The surface this nanobody covers on its target, a bacterial 4Fe-4S binding protein, is made mostly of loops and short stretches of helix. A phenylalanine, a proline and two tryptophans offer nonpolar faces, with a lysine and several acidic side chains among them.

Target sequence: MSLVESVSANGQFKLVVHETWCKGCRICVDLCPTKTLSMVESPDRWEGALVKVTDMEACNGCGICEAECPDFAITVFAEGKMKPAAGGAA

Starting nanobody: QLQLVESGGGLVQAGGSLRLSCTASGSTRHMGWFRQGPGKEREFVAVIRDYGNRTYYVDSVKGRFTISRDNAKNTLYLQMNSLKSEDTAVYYCAAKYEYYPHRTYWGKGTRVTVSS

Predicted starting complex, target first:
Amino acid sequence: MSLVESVSANGQFKLVVHETWCKGCRICVDLCPTKTLSMVESPDRWEGALVKVTDMEACNGCGICEAECPDFAITVFAEGKMKPAAGGAA
Amino acid sequence: QLQLVESGGGLVQAGGSLRLSCTASGSTRHMGWFRQGPGKEREFVAVIRDYGNRTYYVDSVKGRFTISRDNAKNTLYLQMNSLKSEDTAVYYCAAKYEYYPHRTYWGKGTRVTVSS
Repeated sequence: MSLVESVSANGQFKLVVHETWCKGCRICVDLCPTKTLSMVESPDRWEGALVKVTDMEACNGCGICEAECPDFAITVFAEGKMKPAAGGAA
Repeated sequence: QLQLVESGGGLVQAGGSLRLSCTASGSTRHMGWFRQGPGKEREFVAVIRDYGNRTYYVDSVKGRFTISRDNAKNTLYLQMNSLKSEDTAVYYCAAKYEYYPHRTYWGKGTRVTVSS
């Protein structure tokens, strides 16, 4: 399964990660202001790492991770705070 | 708003070549090609990152496909050589818009059919 969804307990935020698209660059982890994301070692992959959502409850829906991901691997959905992904399939 | 329009798809014999184009309506950061074959999930094909134009390819296309961009024309290319039947798919362009980067923008796709 290449697509992993994480939803906050109050349903206000959702993160979707395409794990097969992620190259392990750490950009999203380094920029996340709430430390919602972590890198996990994955030696069979591109740069040997993969992003995981390890504290979904910390997420504030800012969308920085989606904006800065060079591999299009992460999408943020936020009820009333961010628009859904723009036209086209994710 | 950013619009992406793919072109260059078509019917080609196995072993043949096609060049896909994706013209963006504005300045872009990272761009990439993805594809969706019949009954399959959309898969990564190639990306060209804004940072130094570094490129990555899925293993099944390495040595056969080349991603490139022409910033003067706001156009992304995919040169596809030595095509195989398993390359049959709808090919989608993806991009980050420079001035509104929080969303990935996608084209509507161009169909490539490789016959044996």

Residues are numbered sequentially along each chain, without an antibody numbering scheme. Every structure here, and every gain, loss or tie, is a computed estimate rather than a measurement.

At the start, the target's Phe72 is surrounded by the binder's His30, Phe34, Val47, Ala94, Lys96 and Thr104. The target's Trp21 meets the binder's Phe34, Arg42, Phe44 and Trp106, while the binder's Arg49 and Tyr56 make polar contacts on the acidic side of the site. Each step makes one swap in the running best, initially this design, and is compared with it.

The first step, R49N, ranks far lower. The binder's Arg49 forms salt bridges with the target's Glu47 and Asp71 and leans against Pro70. Asparagine is shorter and uncharged, so it plausibly falls short of this patch, and the variant cannot be placed on the target with confidence.

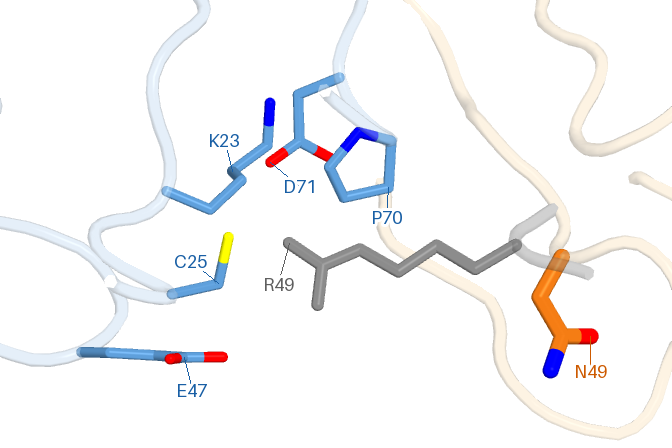
R49N overlaid on the earlier pose near target Glu47, Pro70 and Asp71, with the old side chain gray, the new one orange and target residues blue. In every panel, a dashed line is a polar contact in that particular model; a bond that most other predictions lack is treated as absent in the text.

With Y56N, predicted binding is much weaker. The binder's Tyr56 lies against the target's Lys23 and Trp46 and hydrogen-bonds to Glu47. No reliable pose emerges for asparagine, which can form hydrogen bonds too but probably lacks the length to reach these partners.

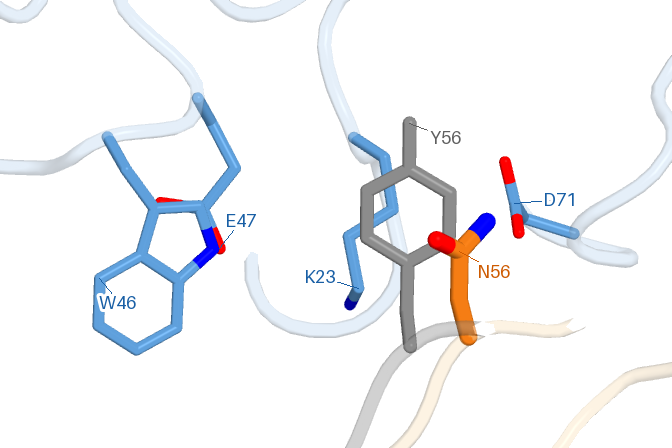
Y56N beside target Lys23, Trp46, Glu47 and Asp71.

T104I is expected to hurt. The binder's Thr104 touches the target's Phe72, and a greasier side chain might seem a natural partner for that ring. Yet the modelled complex becomes uncertain, perhaps because of the added bulk or the missing hydroxyl.

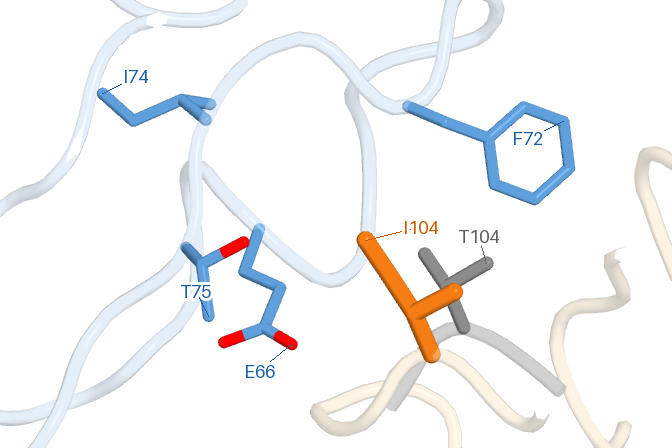
T104I with target Glu66, Phe72, Ile74 and Thr75.

A94F is strongly disfavored by the calculation. The binder's Ala94 meets the target's Phe72 with just a methyl group. A whole phenyl ring would likely compete for the space that Phe72 occupies, and the variant finds no convincing fit.

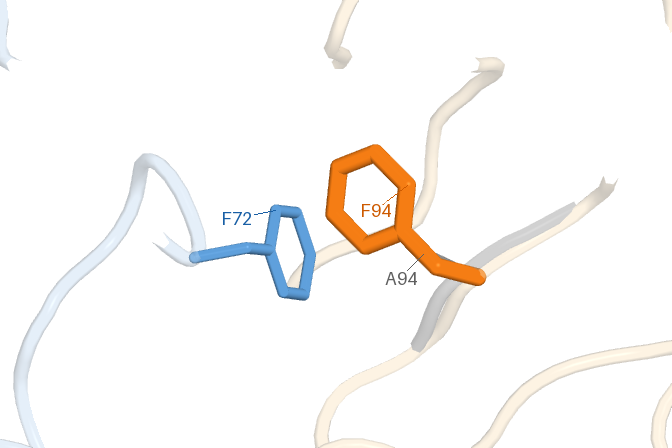
A94F overlaid on the earlier pose, next to target Phe72.

V47K is predicted to impair binding severely. The binder's Val47 is another nonpolar neighbor of the target's Phe72, and with lysine there the binding arrangement is unresolved. Burying a long, charged side chain beside the ring is probably costly.

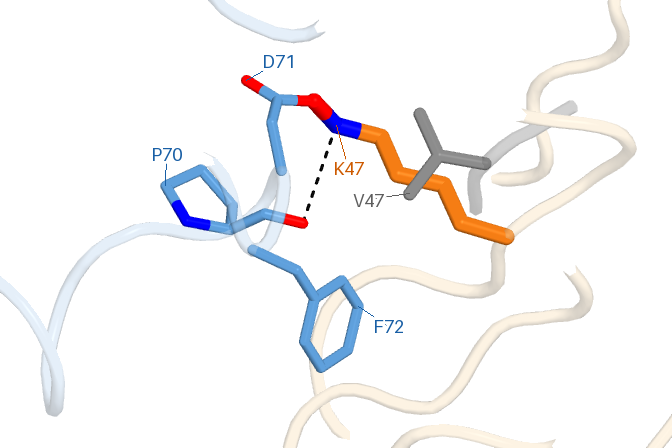
V47K near target Pro70, Asp71 and Phe72.

P101L leaves the ranking about where it was. The binder's Pro101 only grazes the target's Glu66 and Ala67, and leucine makes no lasting contact. A backbone hydrogen bond appears between binder Thr104 and target Glu66 without a clear benefit, so the swap is not kept.

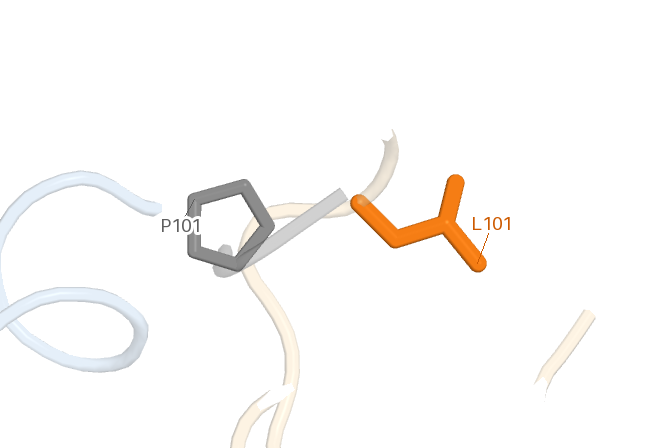
P101L with the old binder overlaid on the new pose and no target residue close enough to draw.

H30W ranks far below the running best. The binder's His30 rests against the target's Pro70 and Phe72, whereas the tryptophan variant has no dependable placement. Its larger double ring may simply not fit there.

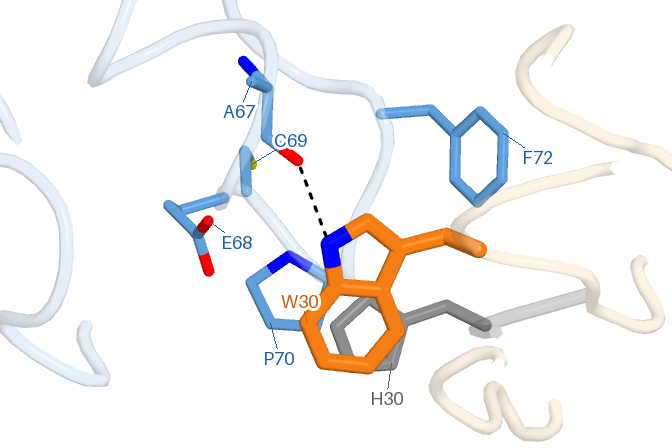
H30W among target Ala67, Glu68, Cys69, Pro70 and Phe72.

Predicted binding is essentially unchanged by K96H. The binder's Lys96 hydrogen-bonds to the backbone of the target's Glu66 and contacts Phe72. Histidine does both, and also touches target Cys69 and bonds to its backbone, while binder Glu41 picks up target Met1. These extra contacts bring no evident advantage, and lysine stays.

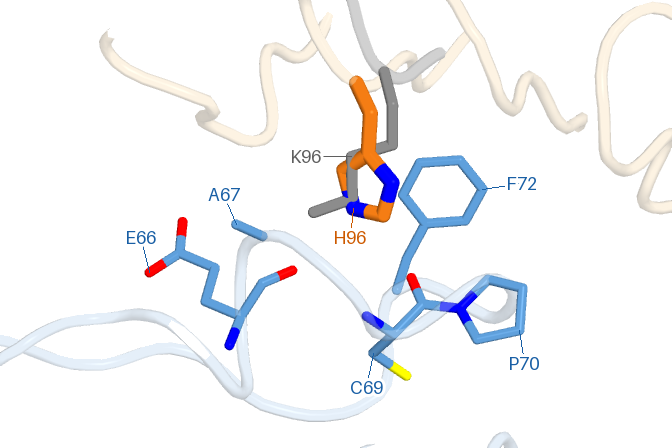
K96H with target Glu66, Cys69 and Phe72.

R103F is expected to hurt badly. The binder's Arg103 lies along Lys83 and Ala85, near the target's C-terminus. Phenylalanine replaces a flexible, charged side chain with a rigid, nonpolar one, and the complex is no longer modelled with confidence.

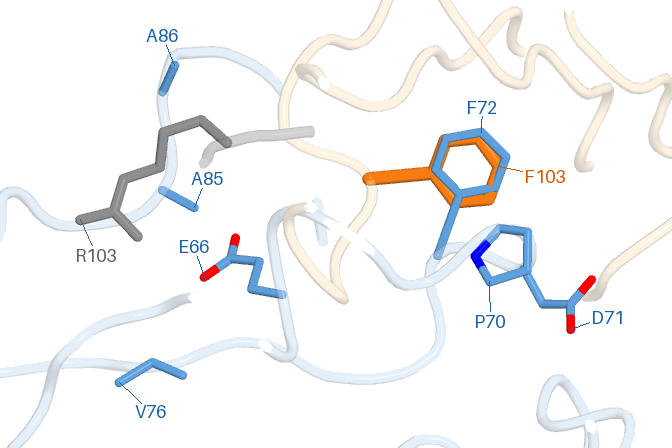
R103F overlaid on the earlier pose, with target Glu66, Phe72, Val76, Ala85 and Ala86.

R103Y also ranks far lower. Adding a hydroxyl to the ring does not restore a trustworthy pose. Together, the two aromatic swaps suggest that arginine's charge or flexibility matters, though its modest contacts with the target's tail do not explain so large a drop.

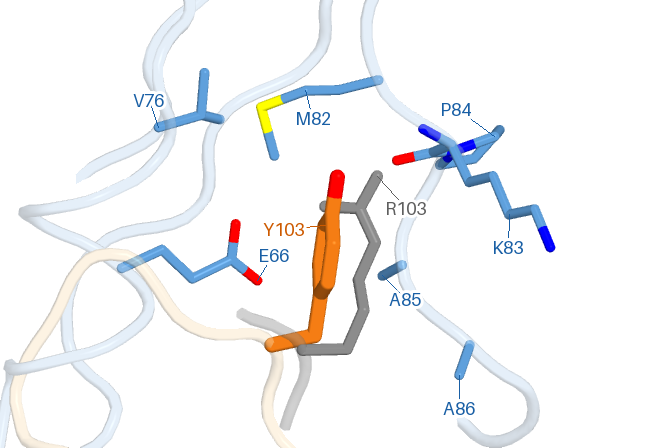
R103Y overlaid on the earlier pose, with target Glu66, Val76 and Met82 through Ala86.

R49Y is predicted to improve binding, and the variant becomes the running best. The binder gives up its arginine salt bridges to the target's Glu47 and Asp71, but Tyr49 sits against Pro70 and Asp71 and hydrogen-bonds to the latter. Elsewhere, binder Trp106 gains contact with target Ala86, while binder His30 and Val47 lose touch with target Phe72. Set beside the asparagine result, this suggests that position 49 needs reach and packing surface more than positive charge.

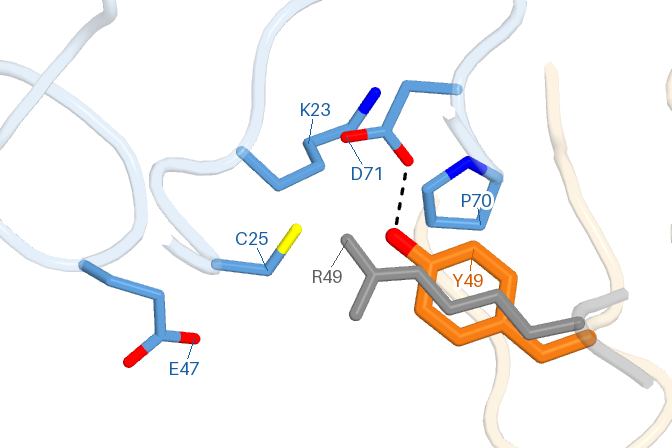
R49Y beside target Lys23, Glu47, Pro70 and Asp71.

K96V, made with Tyr49 in place, gives much weaker predicted binding. Valine's side chain cannot supply the hydrogen bond that lysine donates to the backbone of the target's Glu66, and no clear pose results. Histidine kept that bond and was tolerated earlier, so a donor with enough reach seems to be the requirement.

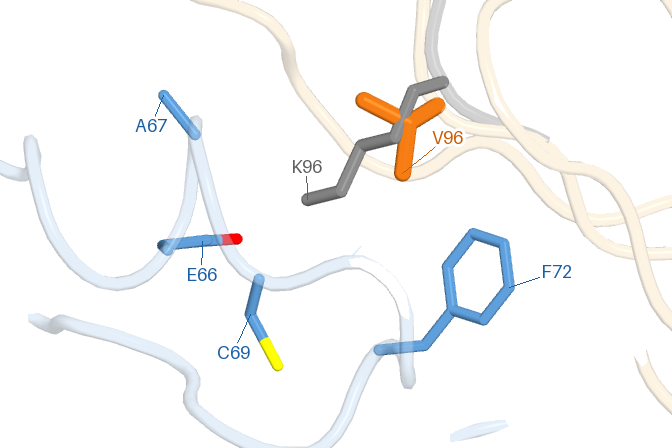
K96V overlaid on the earlier pose, near target Glu66, Ala67, Cys69 and Phe72.

The calculation favors Y56R, which joins R49Y in the running best. The binder's Arg56 keeps tyrosine's contact with the target's Lys23, but trades Trp46 and Glu47 for a salt bridge to Asp71 and a hydrogen bond to the backbone of Trp21. Binder Val47 regains target Phe72, while binder Phe44 lets go of target Lys23 and Trp46. Arginine has the length that asparagine lacked, and it may help by giving Asp71 a charged partner now that Arg49 is gone.

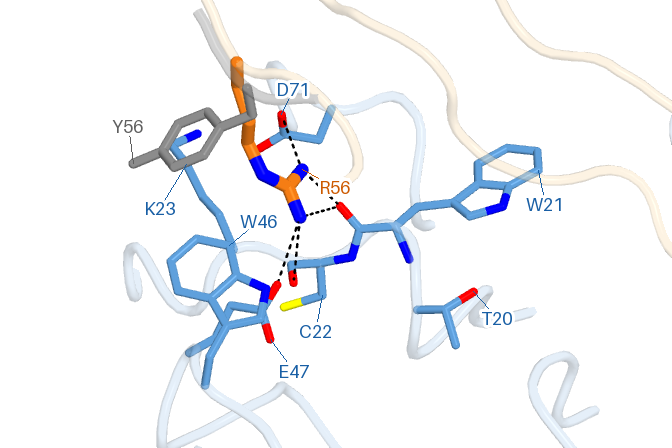
Y56R with target Trp21, Lys23, Trp46, Glu47 and Asp71.

M31L ranks about level with the running best and is not carried forward. Methionine and leucine at this binder position both just brush the target's Phe72, which fits a mild exchange of nonpolar side chains. Binder His102 loses its contact with target Ala67 at no apparent cost.

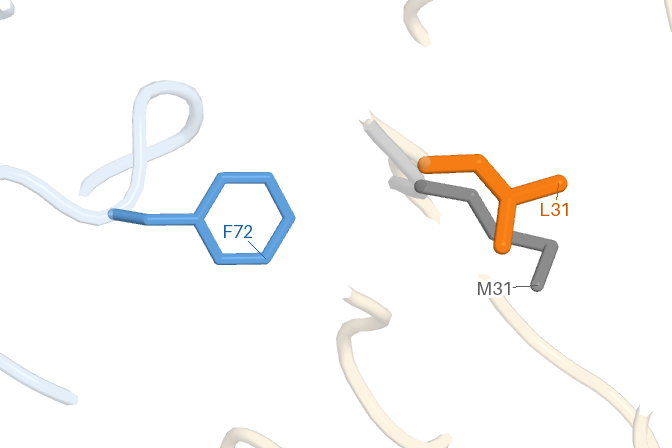
M31L next to target Phe72.

P101E is disfavored by the calculation. The binder's Pro101 skims the target's Ala67, and glutamate finds no stable partner. Binder Arg29 gains a salt bridge to target Glu68 and binder His30 returns to target Phe72, so the contacts do not account for the decline. One possibility is that a negative charge is unwelcome near this acidic helix.

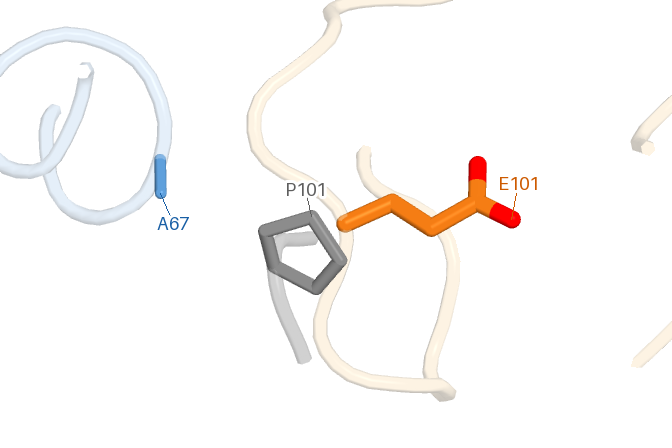
P101E near target Ala67.

Predicted binding is weaker with P101F as well. Phenylalanine makes fuller contact with the target's Ala67 than proline does, and binder Arg29 again pairs with target Glu68, but binder His102 loses Ala67. That same loss was harmless with M31L, so the cause remains unclear.

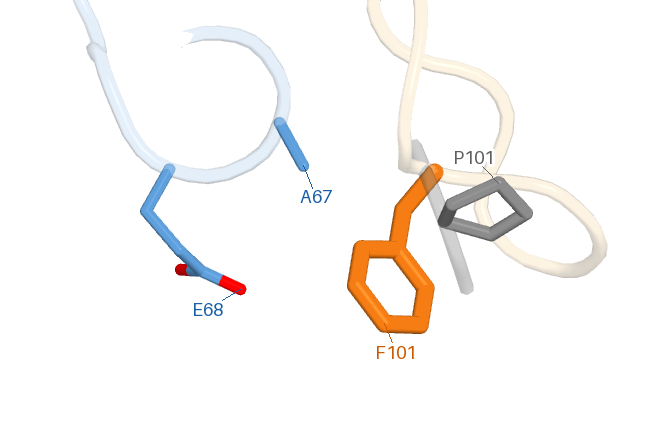
P101F with target Ala67 and Glu68.

G32D is predicted to impair binding sharply. The binder's Gly32 sits at the very edge of contact with the target's Phe72, and the aspartate variant settles into no credible complex. A carboxylate where there was no side chain probably crowds the ring and buries a charge.

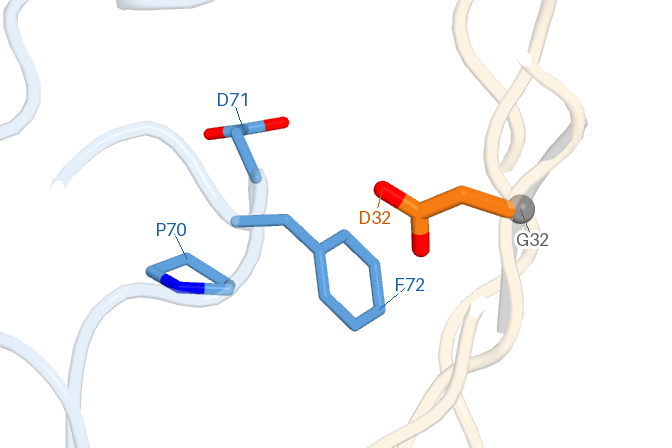
G32D overlaid on the earlier pose, near target Pro70, Asp71 and Phe72.

The best design overall is R49Y+Y56R. It ranks far higher than the start, and its interface is predicted with moderate confidence.

Final nanobody: QLQLVESGGGLVQAGGSLRLSCTASGSTRHMGWFRQGPGKEREFVAVIYDYGNRTRYVDSVKGRFTISRDNAKNTLYLQMNSLKSEDTAVYYCAAKYEYYPHRTYWGKGTRVTVSS

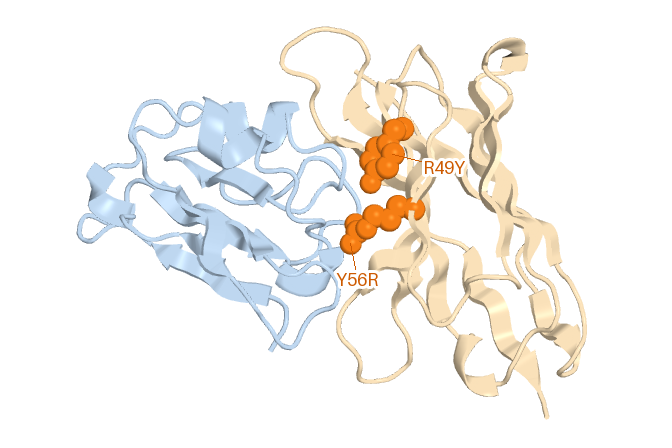
The whole final complex, with the target pale blue, the binder pale orange and the R49Y+Y56R side chains as orange spheres.

Against this target, the predictions favor a binder that closely surrounds two of the target's aromatic residues. Trp21 is held by the binder's Phe34, Arg42, Phe44 and Trp106, and Phe72 by the binder's Phe34, Val47, Ala94, Lys96 and Thr104. The space around Phe72 appears to have little slack. It suits glycine at binder position 32, alanine at 94, valine at 47, threonine at 104 and histidine at 30, and the larger or charged replacements tried at those positions all rank lower.

The predicted gains lie around the target's Asp71. There the calculation favors a tyrosine at binder position 49, which covers target Pro70 and hydrogen-bonds to Asp71, together with an arginine at 56, which supplies the salt bridge and reaches the target's backbone. Binder position 96 appears to need a hydrogen-bond donor, such as lysine or histidine, for the backbone of target Glu66. The predictions argue against short side chains at any of these three positions, against phenylalanine or tyrosine in place of the binder's Arg103, and against glutamate or phenylalanine at 101, where nothing tried outranks proline.